Designing a Minibinder for a Fish RING-Type Protein

The target is a RING-type domain-containing protein from the percomorph fishes, possibly just one domain of it. The site is mostly helical, running from I95 to L118 and taking in H81 and E82, with S66 and R67 on a loop.

Target sequence: MSSNKMQTCKCKEKCYDPNDTTLTFVEGEDDMDYYKSLRARMSCGHSVTPMSLTSWCHHLLDQGESRFVCGQPDCNAEWSHEEVCKMALLTPAEIKYFEKKMLSSTVMNYLETISKLLNLNVQK

Starting binder, 63 residues: NSSISNSYKIIQRIKELFKIVIELVKEAIEASRNGDDDEVEAAIAEIAKLIIEIYELIQEMLN

Here is the predicted structure of the unmutated complex.
Amino acid sequence: MSSNKMQTCKCKEKCYDPNDTTLTFVEGEDDMDYYKSLRARMSCGHSVTPMSLTSWCHHLLDQGESRFVCGQPDCNAEWSHEEVCKMALLTPAEIKYFEKKMLSSTVMNYLETISKLLNLNVQK
Amino acid sequence: NSSISNSYKIIQRIKELFKIVIELVKEAIEASRNGDDDEVEAAIAEIAKLIIEIYELIQEMLN
Repeated sequence: MSSNKMQTCKCKEKCYDPNDTTLTFVEGEDDMDYYKSLRARMSCGHSVTPMSLTSWCHHLLDQGESRFVCGQPDCNAEWSHEEVCKMALLTPAEIKYFEKKMLSSTVMNYLETISKLLNLNVQK
Repeated sequence: NSSISNSYKIIQRIKELFKIVIELVKEAIEASRNGDDDEVEAAIAEIAKLIIEIYELIQEMLN
């Protein structure tokens, strides 16, 4: 019968649809770890879960970054906002939060730069 | 999706305007050192215009 009824994700958290043919899953042949979220490959080839990508993007935004880049060693690939929204399974509320954080970080970073120019160049 | 793309475009525009503001601040500092009060006032006036535009873009994002 149809294998699409064999859901592999038992999440309190966001998880991928195992039947989504647009994703490239990273699974072992052994299904014993189904309590872990399924992982899928980003455009750079590295794998994520929806929650791991959400957490990483949160971390980048908290550092004041407005570009979403892969954190793996020797990989500085930048992901589009569209790819992040899809692969992190962002809810509308999470999207609004990310937009607000990106705006706040952008403004604060530029205001900080201006403040330094005025304070450090006010005259030696 | 189109809302996400619009927010991204607004943030990029805000970044562009801030870069211009930073250059005008540098110009105003140089003009102040040279005693060129007219150039300082012109730079400040332009900065004010850009800050208003940035404010309007921020309000557009926040709805």

The binder lays its first helix along the site, while its second helix reaches target E99 and L103. All structures and outcomes here are a model's predictions, plausible but never measured. Each mutant is built on and compared with the baseline, the best design so far.

Q: True or false: S to L at position 3, I to Y at 14 and M to Q at 61 together change predicted binding very little.

A: False; it deteriorates sharply. The model cannot place this mutant reliably. In the baseline, binder M61 rests on target E99 and L103, while S3 and I14 only graze the target. This result cannot apportion the blame.

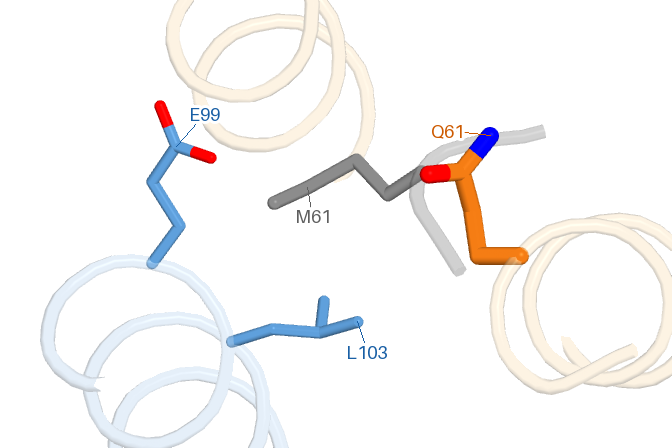
M to Q at 61 by target E99 and L103, with the old side chain gray, the new orange and target residues blue. These views use one predicted model apiece and draw its polar contacts as dashes; a bond that most other predictions lack is treated as absent in the text.

Q: If the baseline acquires only I to Y at position 14, which way does predicted binding move?

A: Steeply downward. Again no trustworthy pose emerges. Binder I14 just brushes target L103, and a large aromatic ring probably does not fit there. This swap alone could account for the previous loss.

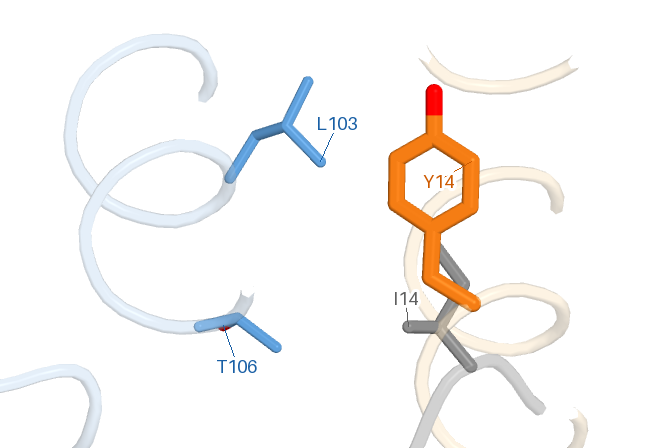
I to Y at 14, with target L103 and T106.

Q: If we swap S to K at position 3, I to L at 14 and K to Y at 26, do we lose predicted affinity?

A: Yes, it falls a long way. Each new residue keeps its predecessor's contact, with target E99, L103 and L117 respectively. Binder F18 loses target I114, but the contacts hardly explain so large a drop.

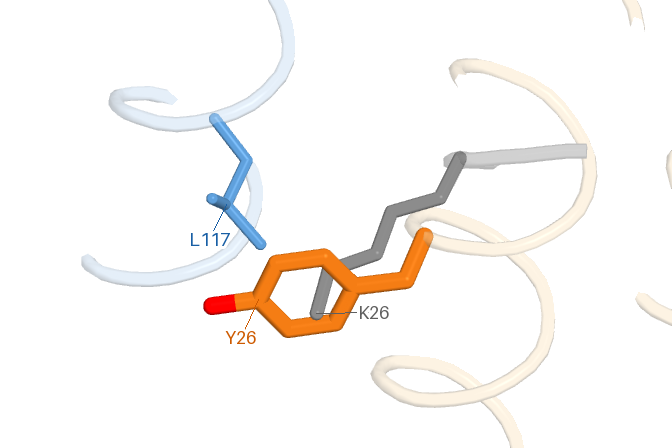
K to Y at 26, with target L117.

Q: Does the mutant with S to G at position 7 outperform the baseline?

A: Yes, it is predicted to, and it becomes the baseline. The serine's hydrogen bond to target E99 disappears, yet binder Y8 gains target M102 and I11 gains E99, while V25 lets go of L118. Removing the side chain may let this end of the helix settle closer.

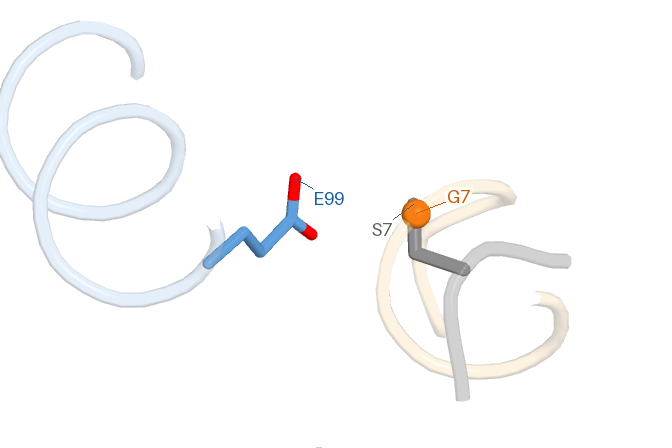
S to G at 7, with target E99.

Q: True or false: K to R at position 15, I to V at 22 and R to N at 33 together change predicted binding very little.

A: True, so the baseline stays. Binder R15 trades the lysine's packing on target T106 and Y110 for a hydrogen bond to the S66 backbone. V22 retains Y110 and T113, but N33 drops the bond to target N121, and binder F18 and L62 lose some packing. Gains and losses may cancel.

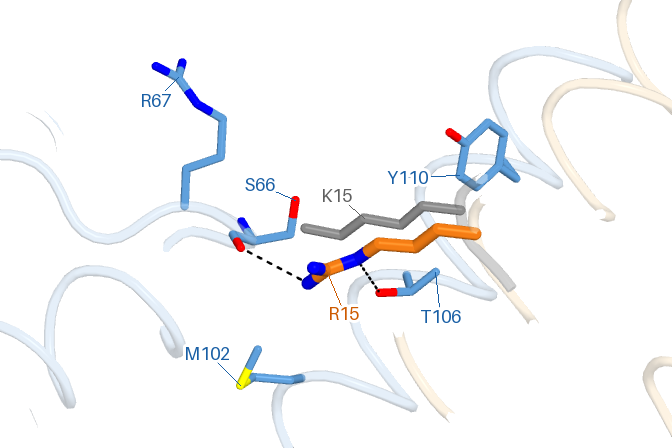
K to R at 15, with target S66, T106 and Y110.

Q: Suppose the baseline acquires Y to Q at position 8, K to W at 26, I to N at 29 and M to Q at 61. Where does binding go?

A: Far downward, in the model. Binder Q8 and N29 form hydrogen bonds to target H81 and N121, but positions 8, 29 and 61 lose their packing on M102, L117 and E99 respectively. W26 stays on L117. The polar bonds, and some new packing by binder F18 and I58, seem poor compensation, though no swap is isolated.

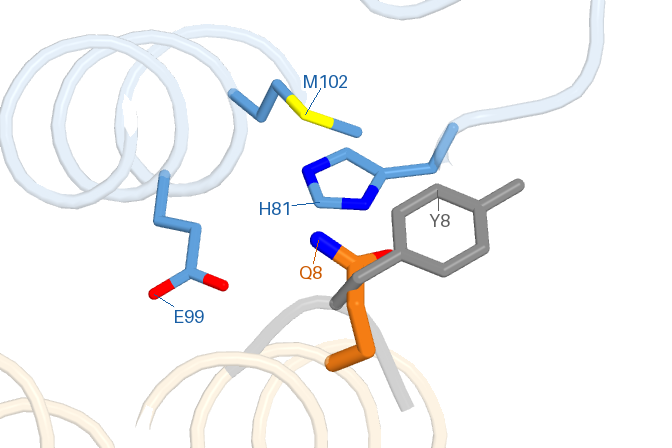
Y to Q at 8, with target H81, E99 and M102.

Q: Do we lose predicted affinity with K to Q at position 15, F to D at 18 and R to L at 33?

A: Yes, heavily. Binder F18 lies against target V107, Y110 and I114, whereas D18 reaches only Y110. A short, charged side chain on this oily patch is the likeliest cause. Q15 gains a hydrogen bond to target T106 but leaves Y110, and L33 loses the bond to N121.

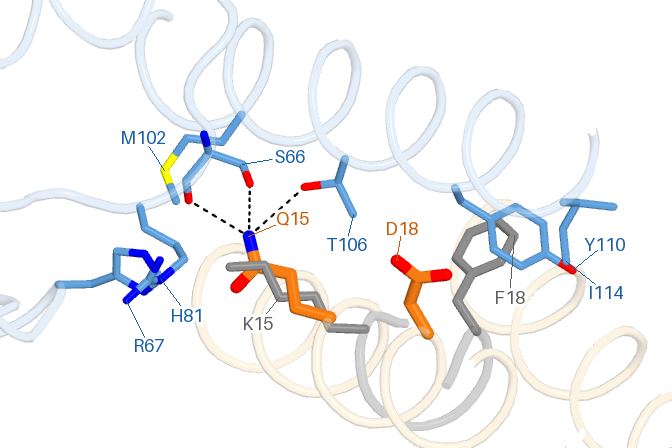
K to Q at 15 and F to D at 18, with target T106, Y110 and I114.

Q: Does combining S to T at position 5, Q to L at 12, K to R at 15 and K to D at 19 beat the baseline?

A: Yes, in the prediction, and all four swaps carry forward. Binder R15 hydrogen-bonds to the target S66 backbone, despite the nearby positive R67, and both packs against Y110 and bonds to it through its own backbone. D19 adds a hydrogen bond to Y110, which the lysine merely leaned on. T5 keeps the bond to E99 and adds H81, while position 12 still makes no lasting contact. The network around Y110 may be the gain, but credit is shared.

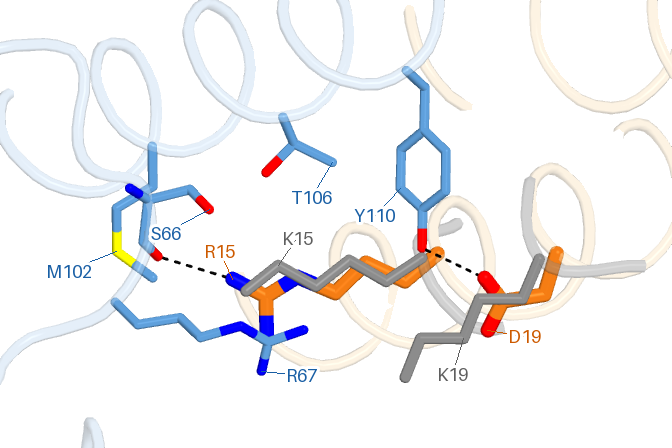
K to R at 15 and K to D at 19, with target S66, R67 and Y110.

Q: True or false: Y to T at position 8 changes predicted binding very little.

A: False; it deteriorates. The binder's tyrosine spans target H81 and M102. Threonine keeps H81 and gains hydrogen bonds to E99, but loses M102, as glutamine did. The ring's broad packing appears worth more than those bonds.

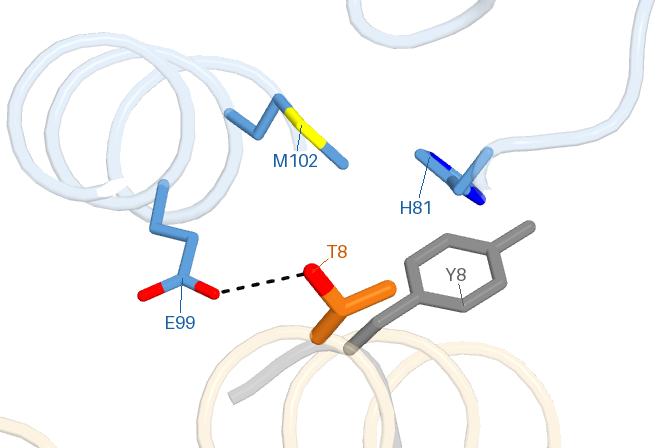
Y to T at 8, with target H81, E99 and M102.

Q: Given F to V at position 18, R to L at 33, I to V at 58 and L to H at 62, which direction would binding move?

A: Sharply downward, the model suggests. Binder V18, like D18, misses target V107 and I114, hinting that size matters here as well as hydrophobicity. V58 keeps target L103, but H62 loses it, L33 loses N121, and R15 slips off Y110, so several causes are possible.

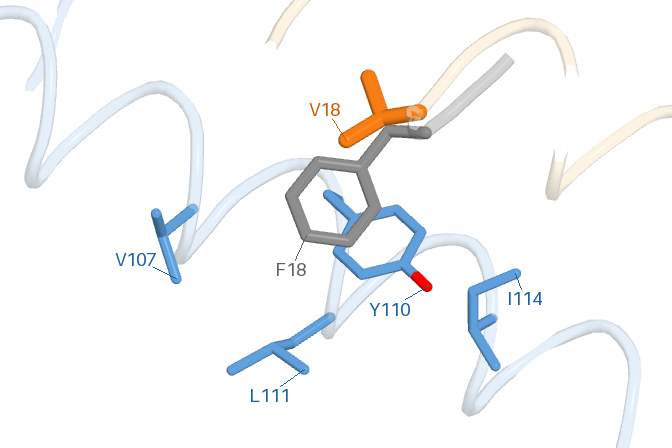
F to V at 18, with target V107, Y110, L111 and I114.

Q: If we swap S to N at position 3, do we lose predicted affinity?

A: No, it holds, and the baseline is unchanged. The binder's serine hydrogen-bonds to target E82, which asparagine only skims. That bond from a loop seems dispensable.

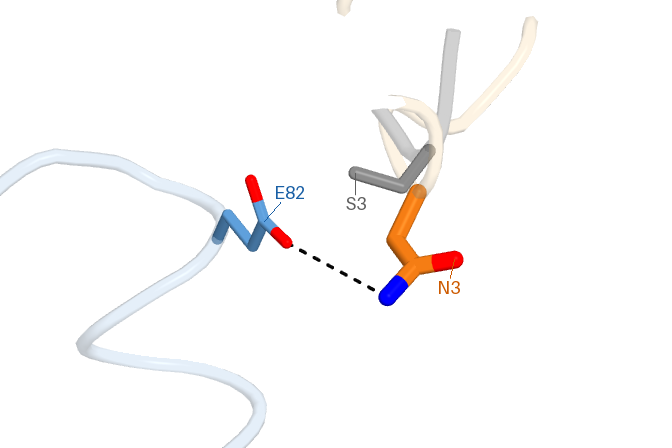
S to N at 3, with target E82.

Q: Does a mutant with S to N at position 3, G to S at 7, R to K at 15 and D to K at 19 outperform the baseline?

A: No, it is predicted to underperform. The binder's lysines still rest on target Y110, but the hydrogen bonds to Y110 and S66 vanish, and S7 scarcely reaches E99. Since N3 alone is neutral, the three reversions are the likely cause.

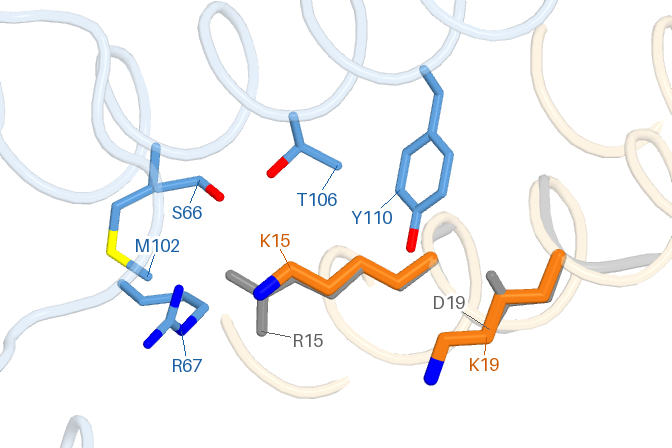
R to K at 15 and D to K at 19, with target S66, R67 and Y110.

Q: True or false: N to S at position 1 changes predicted binding very little.

A: True, and the swap is not kept. Neither residue at the binder's tip stays in touch with the target.

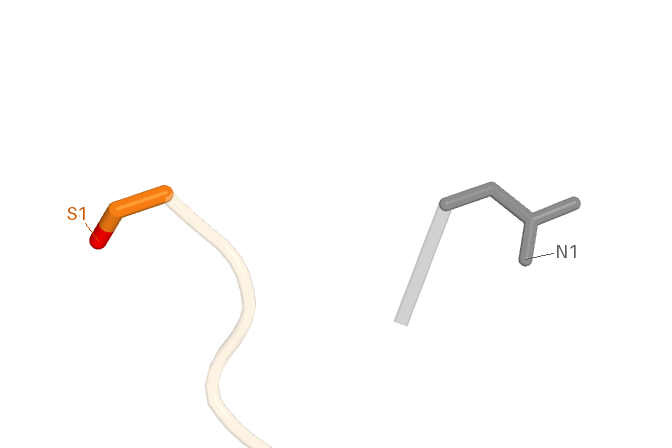
N to S at 1, with the old binder laid onto the new pose and no target residue close enough to draw.

Q: If the baseline acquires I to V at position 22, where does predicted binding go?

A: Nowhere much, so I22 stays. The binder's valine meets target Y110 and T113 just as isoleucine does, so one carbon fewer seems tolerable.

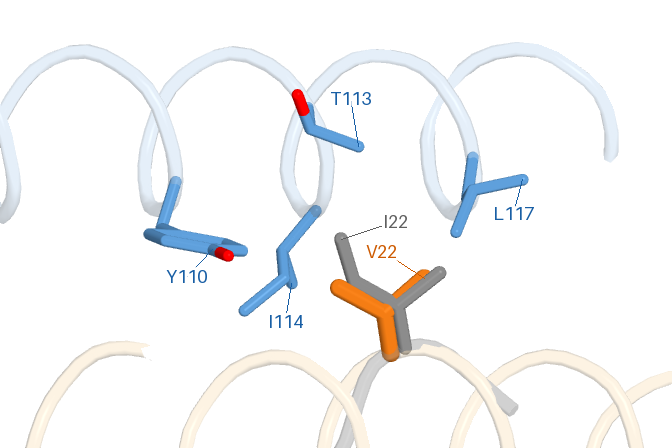
I to V at 22, with target Y110, T113, I114 and L117.

Q: Does G to Y at position 7 cost predicted affinity?

A: Yes, it falls. The new ring presses on target E99 and binder I4 gains target I95, but binder T5 loses its hydrogen bond to E99. With glycine also beating serine, this spot appears to prefer no side chain.

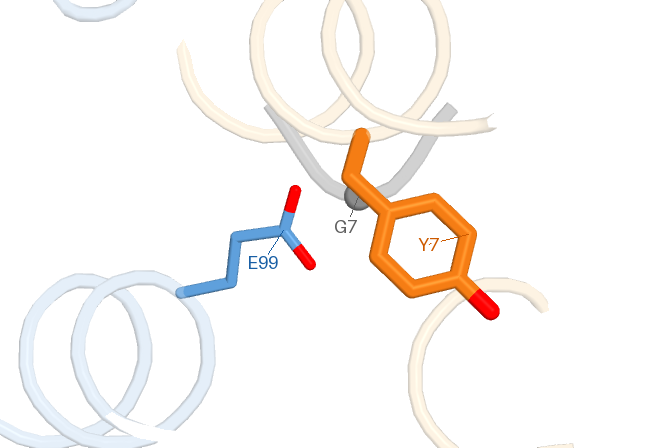
G to Y at 7, with target E99.

Q: Does the mutant with V to T at position 25 outperform the baseline?

A: No, they are predicted to perform alike, and V25 stays. The binder's contact shifts from target L117 to L118. Threonine is shaped much like valine, and this edge apparently accepts its hydroxyl.

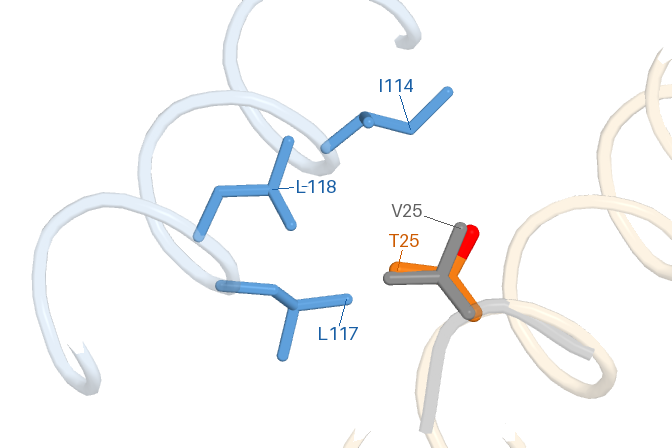
V to T at 25, with target I114, L117 and L118.

Q: True or false: I to V at position 14, I to K at 29 and M to F at 61 together change predicted binding very little.

A: False; it improves, making this the baseline. Binder V14 now sits against target L103, as does I11, although I58 leaves it. F61 adds target K100 to the methionine's E99 and L103. K29 gives up packing on N121 but keeps L117 and hydrogen-bonds to its backbone. A snugger fit around L103 is plausible, but no swap is tested alone.

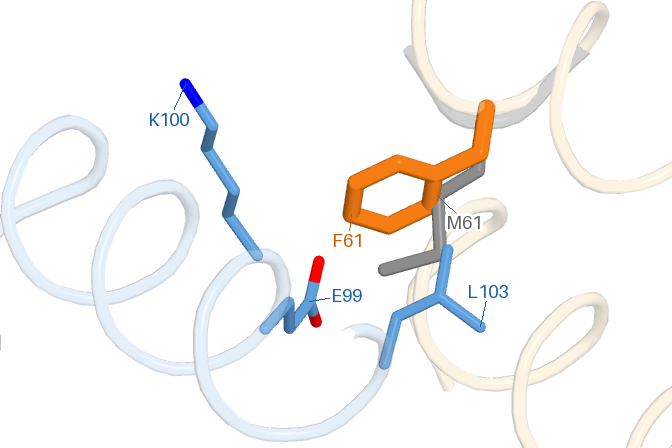
M to F at 61, with target E99, K100 and L103.

That mutant is the best design overall, predicted to bind far better than the start, with a confidently modelled interface.

Final binder: NSSITNGYKIILRVRELFDIVIELVKEAKEASRNGDDDEVEAAIAEIAKLIIEIYELIQEFLN

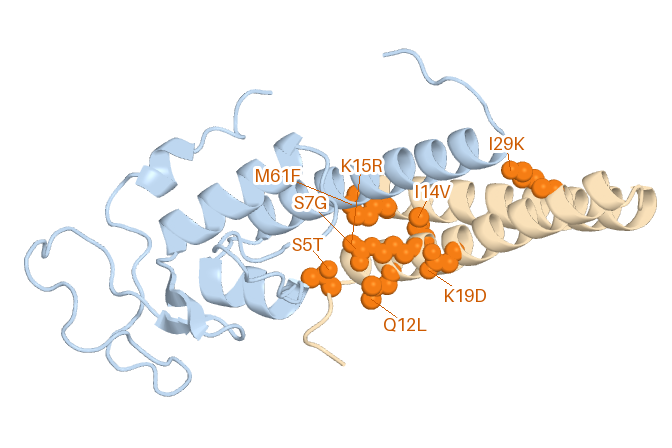
The final complex, with the target pale blue, the binder pale orange and side chains that differ from the start as orange spheres.

The predictions favor a binder that covers the target's hydrophobic helical face. They point to a large aromatic at binder position 18 for target V107, Y110, L111 and I114, tyrosine at 8 for H81 and M102, and aliphatic residues at 11 and 22. Glycine is preferred at 7, beside target E99. On evidence from combined swaps, they also favor R15 and D19 bonding around target S66 and Y110, T5 bonding to E99, V14 and F61 against L103, and K29 at the L117 backbone. Binder positions 1, 3, 22 and 25 tolerate the mild swaps tried. The predictions argue against tyrosine at 7 or 14, small residues at 18, and trading broad packing for polar bonds at 8.